# Mutating a minibinder against bacterial NADH dehydrogenase

Target, a bacterial NADH dehydrogenase: MNFQELAVKRYSVRNFRQIPIPKAIIDQILMAGNAAPTAHNNQPQKVIVVHSPQGLETLKKCTECHYNAPLAFIVCYDKEKCWERGYDHKHSGDIDASIVATHMMLEASDLGIGSTWIMYFIPEAVRVEFGLPDNVEPVAILIMGYSDAEPSKDHLKRRNLEEYVSYR

Starting minibinder: MTPEEFQKELRRGYRKARKRNARRSKGMSKLDAVKLLVKDFRKIFKKAFKKYLKSNGLSEGPNSEEVKKELLKKLTF

A model of the two together, with the target as the first chain:
Amino acid sequence: MNFQELAVKRYSVRNFRQIPIPKAIIDQILMAGNAAPTAHNNQPQKVIVVHSPQGLETLKKCTECHYNAPLAFIVCYDKEKCWERGYDHKHSGDIDASIVATHMMLEASDLGIGSTWIMYFIPEAVRVEFGLPDNVEPVAILIMGYSDAEPSKDHLKRRNLEEYVSYR
Amino acid sequence: MTPEEFQKELRRGYRKARKRNARRSKGMSKLDAVKLLVKDFRKIFKKAFKKYLKSNGLSEGPNSEEVKKELLKKLTF
């Protein structure tokens, strides 16, 4: 499958079979995230794999949007390792962690694993329940699993490029 | 009540709960303050969802879980 086909094929899966994801598949997803570019190659990401029954129940305290998925990744960054843009002190961490998470999500899709990116979580609960230090910021929760679901009609709805692309 | 009105009700409720938590949690440990906030958020969601069901001629039960799934789609990517 070429990359453009993969990018179109991936969609937000919200109905999961209750089948564990093999360790080897988890490792492949993690390796794809490890290959992500980060600002100045600082690699500030921290990833928590949530795969045990206890961990998955704990995750439900942090978000209503868990969809009872059998696997999740909490993708974070370490504020102390981020690159900072000198002009305005913008930190790269949200961008870096989002690139890592996007690599993981696309690799999962290439392996036949459905996923959804959750932003709608309680950051304070994630910190407390998963023991995050103050310098570690959670950015995304990727829930994953096998699914027989089909994409929604809206998934294929895309803007024309000329609405947001300009040449100079 | 539409899904959009449901989301608006949640946002209002969560904003109020954070303000109340900031006042009521003074002197609490971070853990206790978070537990209080999570409890309030769950209560707000439950109350808003009951209101949504009632306004659409539905009641809580097995059928309402599918309705909940559809509402939650608007809160994820």
């Amino acid at each position: 499958m070429n990359f453009q086909e993969l990018a179109v094929k991936r969609y937000s899966v919200r109905n999961f079979r209750q089948i564990p994801i093999p360790k080897a598949i988890i490792d492949q997803i993690l390796m794809a995230g490890n290959a992500a570019p980060t600002a100045h190659n600082n690699q500030p990401q921290k990833v928590i794999v949530v795969h045990s029954p206890q961990g998955l129940e704990t995750l439900k305290k942090c978000t209503e949007c868990h969809y009872n998925a059998p696997l999740a990744f909490i993708v974070c960054y370490d504020k102390e390792k981020c690159w900072e843009r000198g002009y305005d002190h913008k930190h790269s961490g949200d961008i870096d962690a989002s690139i890592v998470a996007t690599h993981m999500m696309l690799e999962a899709s290439d392996l036949g694993i459905g996923s959804t990116w959750i932003m709608y979580f309680i950051p304070e609960a994630v910190r407390v329940e998963f023991g995050l230090p103050d310098n570690v910021e959670p950015v995304a929760i990727l829930i994953m699993g096998y699914s027989d679901a089909e994409p929604s009609k809206d998934h294929l709805k895309r803007r024309n490029l000329e609405e947001y692309v300009s040449y100079r | 009540m539409t899904p959009e009105e449901f989301q608006k009700e949640l946002r209002r409720g969560y904003r109020k709960a954070r303000k109340r938590n900031a006042r009521r949690s003074k002197g609490m440990s971070k853990l206790d303050a978070v537990k209080l906030l999570v409890k309030d958020f769950r209560k707000i969601f439950k109350k808003a969802f009951k209101k949504y069901l009632k306004s659409n001629g539905l009641s809580e039960g097995p059928n309402s879980e599918e309705v909940k799934k559809e509402l939650l789609k608007k809160l994820t990517f």

All structures and binding outcomes here are computed predictions, not measurements.

## Lys69Phe

This candidate is predicted to associate with the target less readily than the reference, which for now is the starting design. Lys69, in binder helix 3, rests against target Tyr67 and makes a backbone hydrogen bond to it. The candidate's placement is uncertain, so contacts cannot explain the loss.

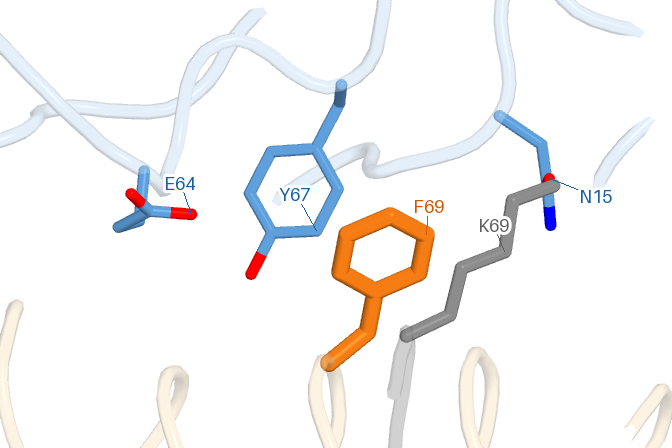
Lys69Phe near target Asn15, Glu64 and Tyr67, with the old side chain gray, the new one orange and target residues blue. Each close-up shows one of several predicted models, with close polar atoms joined by dashes; a bond that most other predictions lack is treated as absent in the text.

## Phe41Tyr

With Phe41Tyr, predicted binding is essentially preserved. Phe41, in binder helix 2, lies against the hydrophobic target Ile122. Tyrosine keeps the ring and adds a hydroxyl, but its contacts cannot be modelled reliably here. The reference stays.

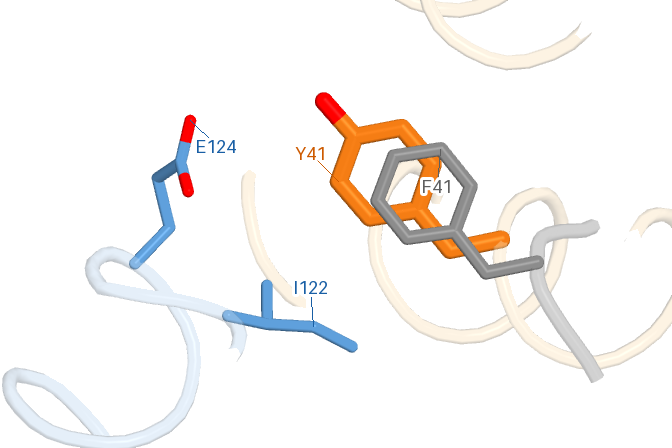
Phe41Tyr beside target Ile122 and Glu124.

## Tyr14Lys + Arg42Phe + Lys73Arg + Phe77Leu

This candidate is expected to engage the target less strongly than the reference. In the reference, binder Tyr14 touches target Tyr120, Arg42 meets target Lys61, and Lys73 lies along target Arg14. The terminal Phe77 nestles against target Trp117 and Met119. Without a dependable model of the new complex, no single mutation can be blamed, and all are dropped.

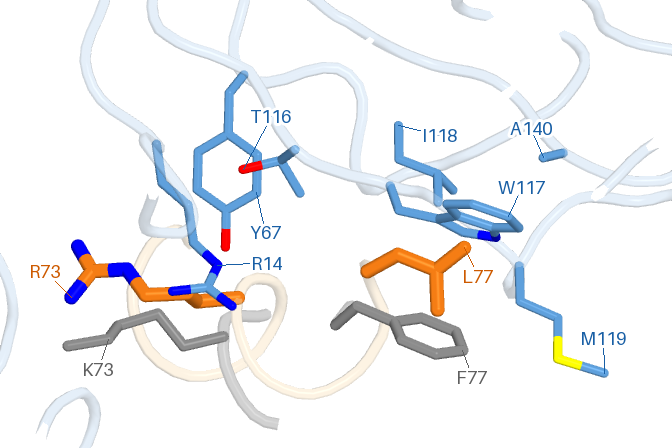
Phe77Leu and Lys73Arg laid onto the earlier design's pose, near target Arg14, Tyr67, Trp117 and Met119.

## Val34Tyr + Arg42Gln + Leu75Phe

This combination is predicted to bind more tightly and becomes the reference. In binder helix 2, Val34 touches target Glu124, Ala125 and Val128, whereas the longer Tyr34 spans Glu124 and Arg127. Gln42 hydrogen-bonds to the backbone of target Lys61, replacing an arginine that only leans on that residue. In helix 3, Phe75 keeps leucine's contact with target Tyr120, now with an aromatic ring.

Binder Lys35 also gains contact with target Val128, and binder Leu37 and Val38 with target Glu124, while binder Tyr14 slips away from target Tyr120. Helix 2 may be seated more fully, though the mutations' contributions cannot be separated.

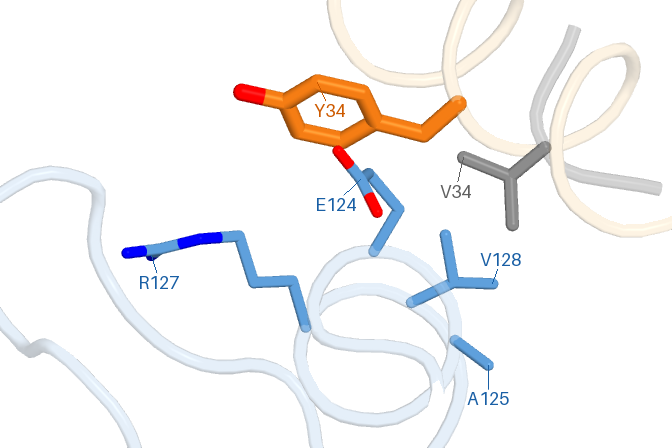
Val34Tyr among target Glu124, Ala125, Arg127 and Val128.

## Leu37Met + Phe41Ile + Lys68Glu

Given these mutations, the binder is predicted to bind worse, so they are discarded. Binder Leu37 and Phe41 cover target Glu124 and Ile122, and binder Lys68 forms a salt bridge with target Glu64. Reversing that charge could turn attraction into repulsion, but the mutation is not isolated and the new arrangement is uncertain.

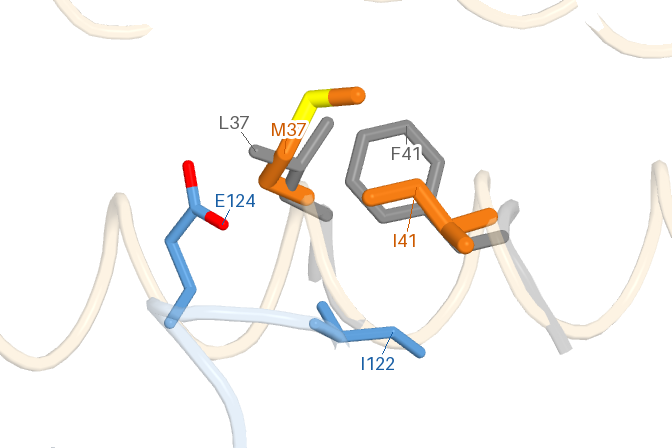
Phe41Ile and Leu37Met near target Ile122 and Glu124.

## Leu72His

This candidate is predicted to associate far less readily than the reference and is dropped. Leu72, in binder helix 3, fits against Glu64 and Cys65 in a target loop. No reliable structure emerges, but histidine's flat, polar ring plausibly suits this spot poorly compared with a branched hydrocarbon.

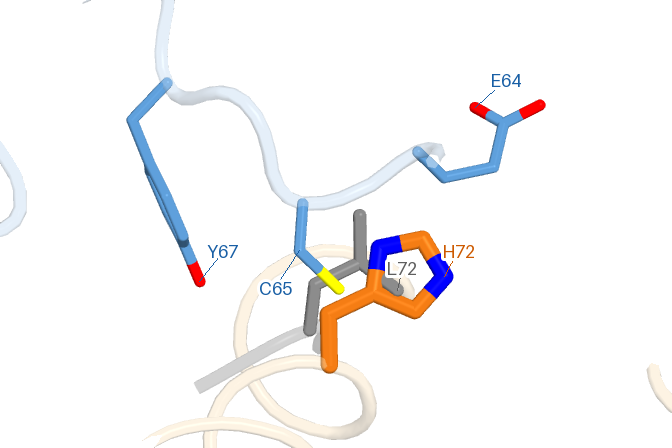
Leu72His beside target Glu64, Cys65 and Tyr67.

## Tyr14Asn

With Tyr14Asn, computed binding is enhanced, and the candidate becomes the reference. Both tyrosine and asparagine at this position in binder helix 1 only graze target Tyr120, so the contacts do not account for the gain.

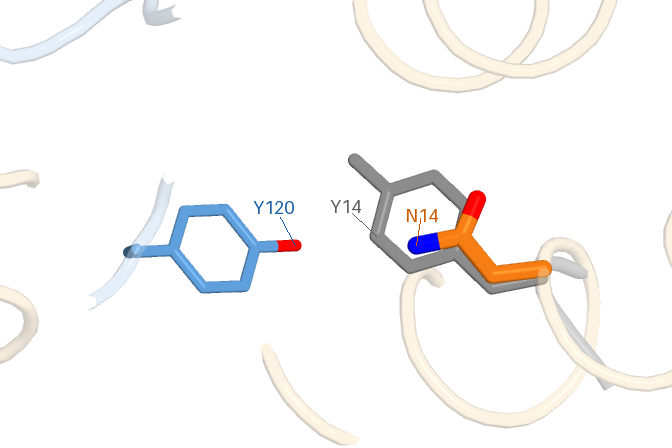
Tyr14Asn near target Tyr120.

## Tyr34Arg

This candidate is expected to engage the target about as strongly as the reference. Like tyrosine, binder Arg34 lies across target Glu124, Arg127 and Val128. It adds a salt bridge to target Asp134 but brings its positive charge close to Arg127, and these effects may cancel. Tyr34 stays.

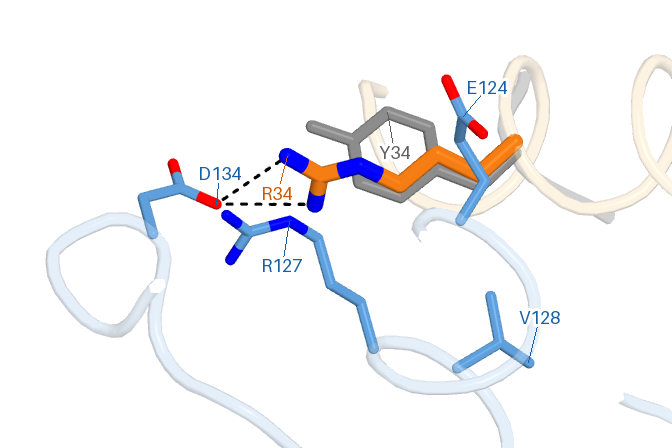
Tyr34Arg among target Glu124, Arg127, Val128 and Asp134.

## Gln42Leu

The Gln42Leu candidate is predicted to bind less tightly than the reference. Leucine touches target Ile122 but cannot make glutamine's hydrogen bond to the backbone of target Lys61. Binder Lys73 also loses its backbone hydrogen bond to target Arg14. The new hydrophobic contact apparently fails to repay these losses, so Gln42 remains.

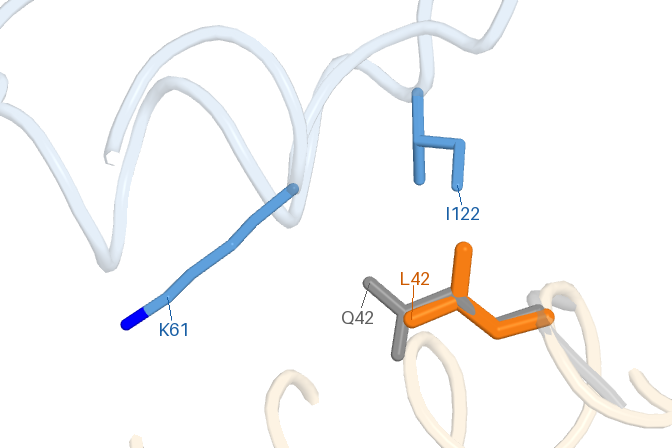
Gln42Leu near target Lys61 and Ile122.

## Leu37Thr + Phe41Trp + Lys73Ala

With these mutations, the binder is expected to bind far worse, and none is kept. Binder Thr37 still meets target Glu124, and Trp41 still meets target Ile122. Ala73 retains contact with target Arg14 and the backbone hydrogen bonds to target Arg14 and Tyr67. Binder Gln42, however, loses its bond to target Lys61. The bulky tryptophan next door could be responsible, but the contacts explain little of so large a drop.

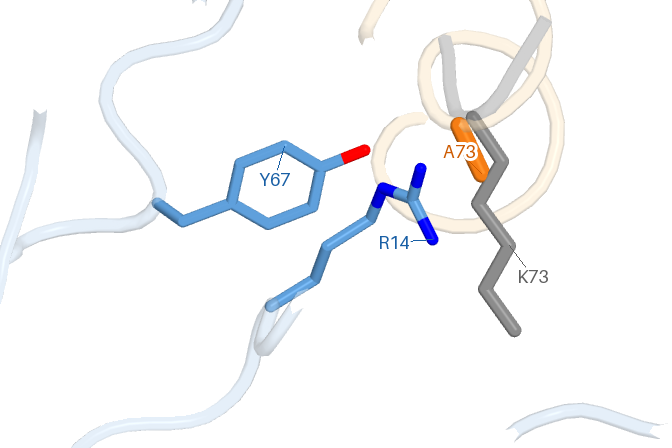
Lys73Ala beside target Arg14 and Tyr67.

## Leu31Asn + Gln42Arg + Phe77Gln

This candidate is predicted to associate less readily than the reference and is set aside. Binder Asn31 only brushes target Val128, which leucine covers. Arginine at binder position 42 gives up the hydrogen bond to target Lys61. Binder Gln77 keeps its backbone bonds to target Ser12 and Trp117 but loses contact with target Met119. Reduced hydrophobic contact and the missing hydrogen bond may both contribute.

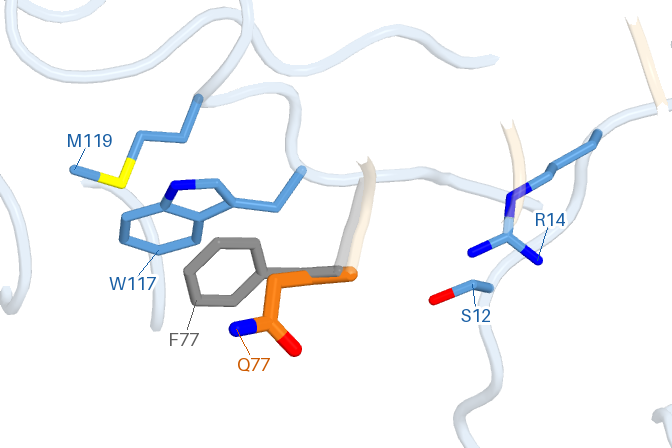
Phe77Gln among target Ser12, Arg14, Trp117 and Met119.

## Val38Ile + Phe45Asn + Lys73Asp + Thr76Ile

Predicted binding is greatly diminished for this combination, so the reference stands. In the reference, binder Val38 touches target Glu124 and Ala125, Phe45 covers target Glu64, and Lys73 lies against target Arg14. Binder Thr76 hydrogen-bonds to Arg14 while tucking against target Cys65, Thr116 and Ile118. Losing the ring at 45 or the hydroxyl at 76 could be costly, but the candidate cannot be placed with enough certainty to tell.

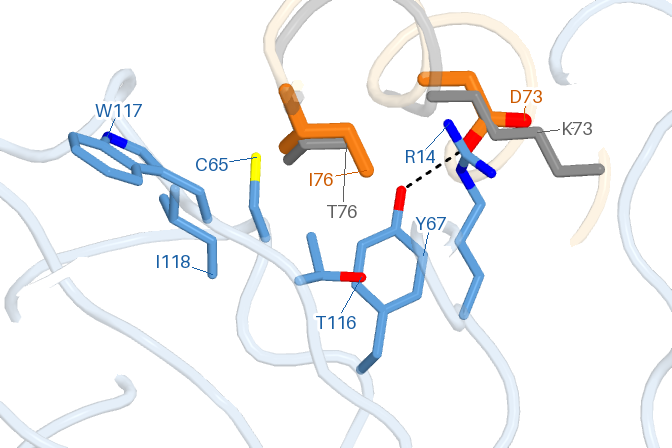
Thr76Ile and Lys73Asp near target Arg14, Cys65, Tyr67, Thr116 and Ile118.

## Arg18Asn + Phe41Tyr + Phe77Ile

This candidate is expected to engage the target less strongly than the reference and is not kept. Asn18, in binder helix 1, loses arginine's salt bridge to target Glu124. Binder Tyr41 still touches target Ile122, and Ile77 preserves the backbone bonds and the contacts with target Trp117 and Met119. The salt bridge is the visible loss, though the smaller terminal side chain could also matter.

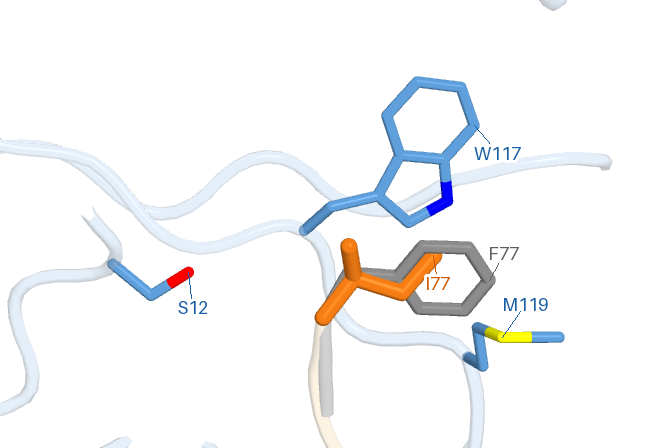
Phe77Ile beside target Ser12, Trp117 and Met119.

## Lys69Phe on the current reference

This candidate is predicted to bind more tightly and becomes the reference. Binder Phe69 keeps the backbone hydrogen bond to target Tyr67 and spreads its contact from that residue to target His66 and Asn68. Binder Glu65 also gains a hydrogen bond to Asn68. The same mutation fares worse in the starting design, so the ring's value seems to depend on the mutations adopted since.

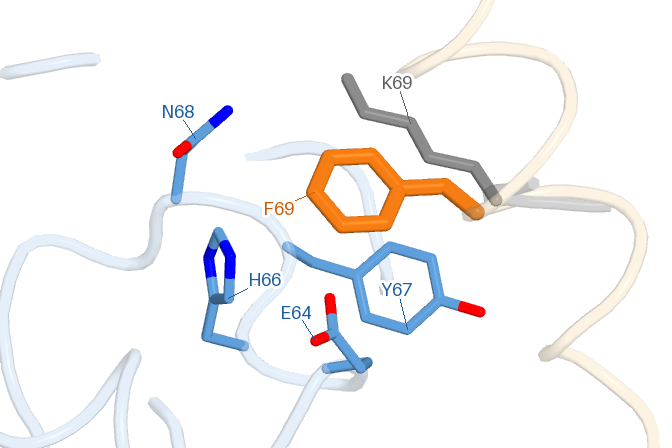
Lys69Phe near target Glu64, His66, Tyr67 and Asn68.

## Lys47Arg

Given Lys47Arg, the binder is expected to bind much as before. Neither side chain at this position in binder helix 2 makes lasting contact with the target, and the charge is conserved. The reference is unchanged.

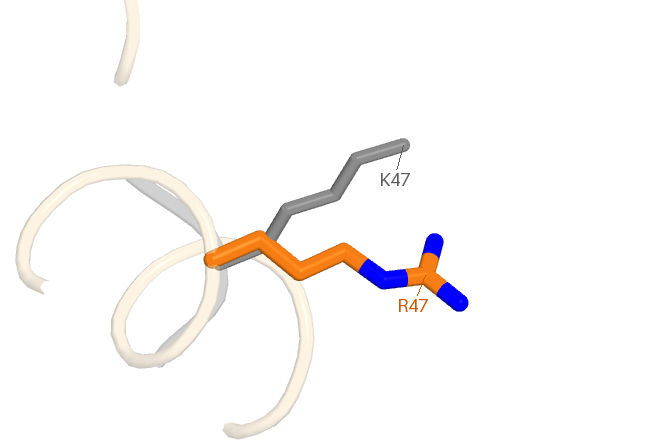
Lys47Arg, with no target residue close enough to be drawn.

## Arg11Lys + Phe41Tyr + Lys47Arg + Phe75Trp

This candidate is predicted to associate more readily than the reference and replaces it. Binder positions 11 and 47 remain out of steady contact, Tyr41 keeps target Ile122, and Trp75 offers a larger ring to target Tyr120. Phe41Tyr and Lys47Arg are each about neutral alone, making tryptophan a plausible but unproven source of the gain. The improvement comes despite binder Arg18 losing its salt bridge to target Glu124.

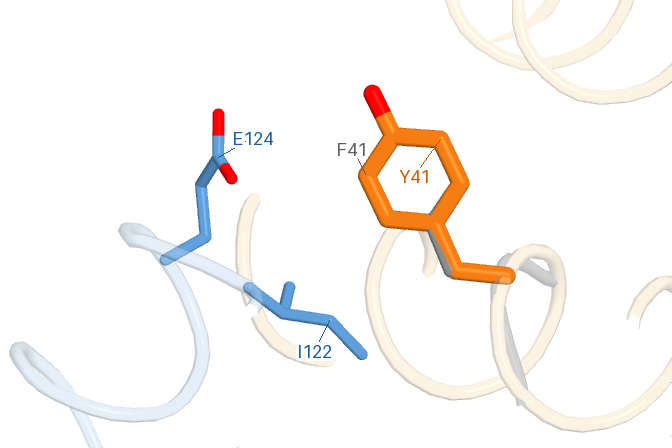
Phe41Tyr near target Ile122 and Glu124.

## The final design

The best design carries Arg11Lys + Tyr14Asn + Val34Tyr + Phe41Tyr + Arg42Gln + Lys47Arg + Lys69Phe + Leu75Trp. It is predicted to bind far better than the starting design, with a confidently modelled interface.

Final sequence: MTPEEFQKELKRGNRKARKRNARRSKGMSKLDAYKLLVKDYQKIFKRAFKKYLKSNGLSEGPNSEEVKFELLKKWTF

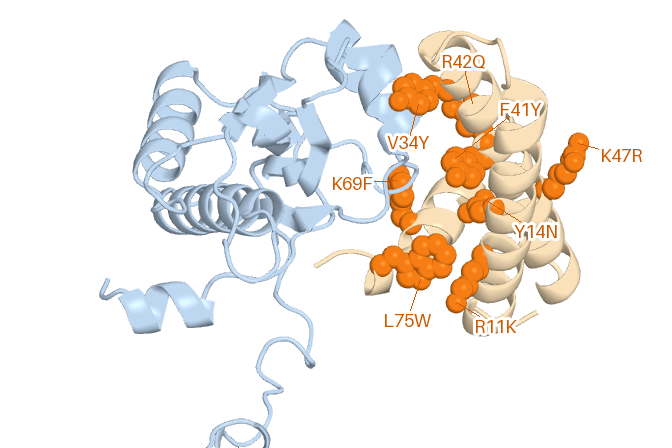
The final complex, with the target pale blue, the binder pale orange and side chains that differ from the start as orange spheres.

## What this target wants from a binder

The predictions favor an interface carried by binder helices 2 and 3 and the tail. Along helix 2, Leu31, Leu37, Val38 and tyrosine or arginine at 34 cover the target helix running through Glu124 to Val128. Phenylalanine or tyrosine at 41 meets target Ile122, and Gln42 supplies a hydrogen bond to the backbone of target Lys61. Binder Lys30 and Lys68 pair with target Asp134 and Glu64, while binder Arg18's salt bridge appears dispensable.

In helix 3, the predictions favor leucine at 72 against target Glu64 and Cys65, a large aromatic at 75 against target Tyr120 and, once the earlier mutations are present, phenylalanine at 69 along target His66 to Asn68. The tail retains Thr76, bonded to target Arg14, and Phe77, against target Trp117 and Met119.

The clearest things to avoid are histidine at binder position 72 and leucine at 42. Charge reversal at 68 and replacements at 31, 37, 38, 45, 73, 76 or 77 also accompany weaker predicted binding, but only in combinations, so those warnings are less certain.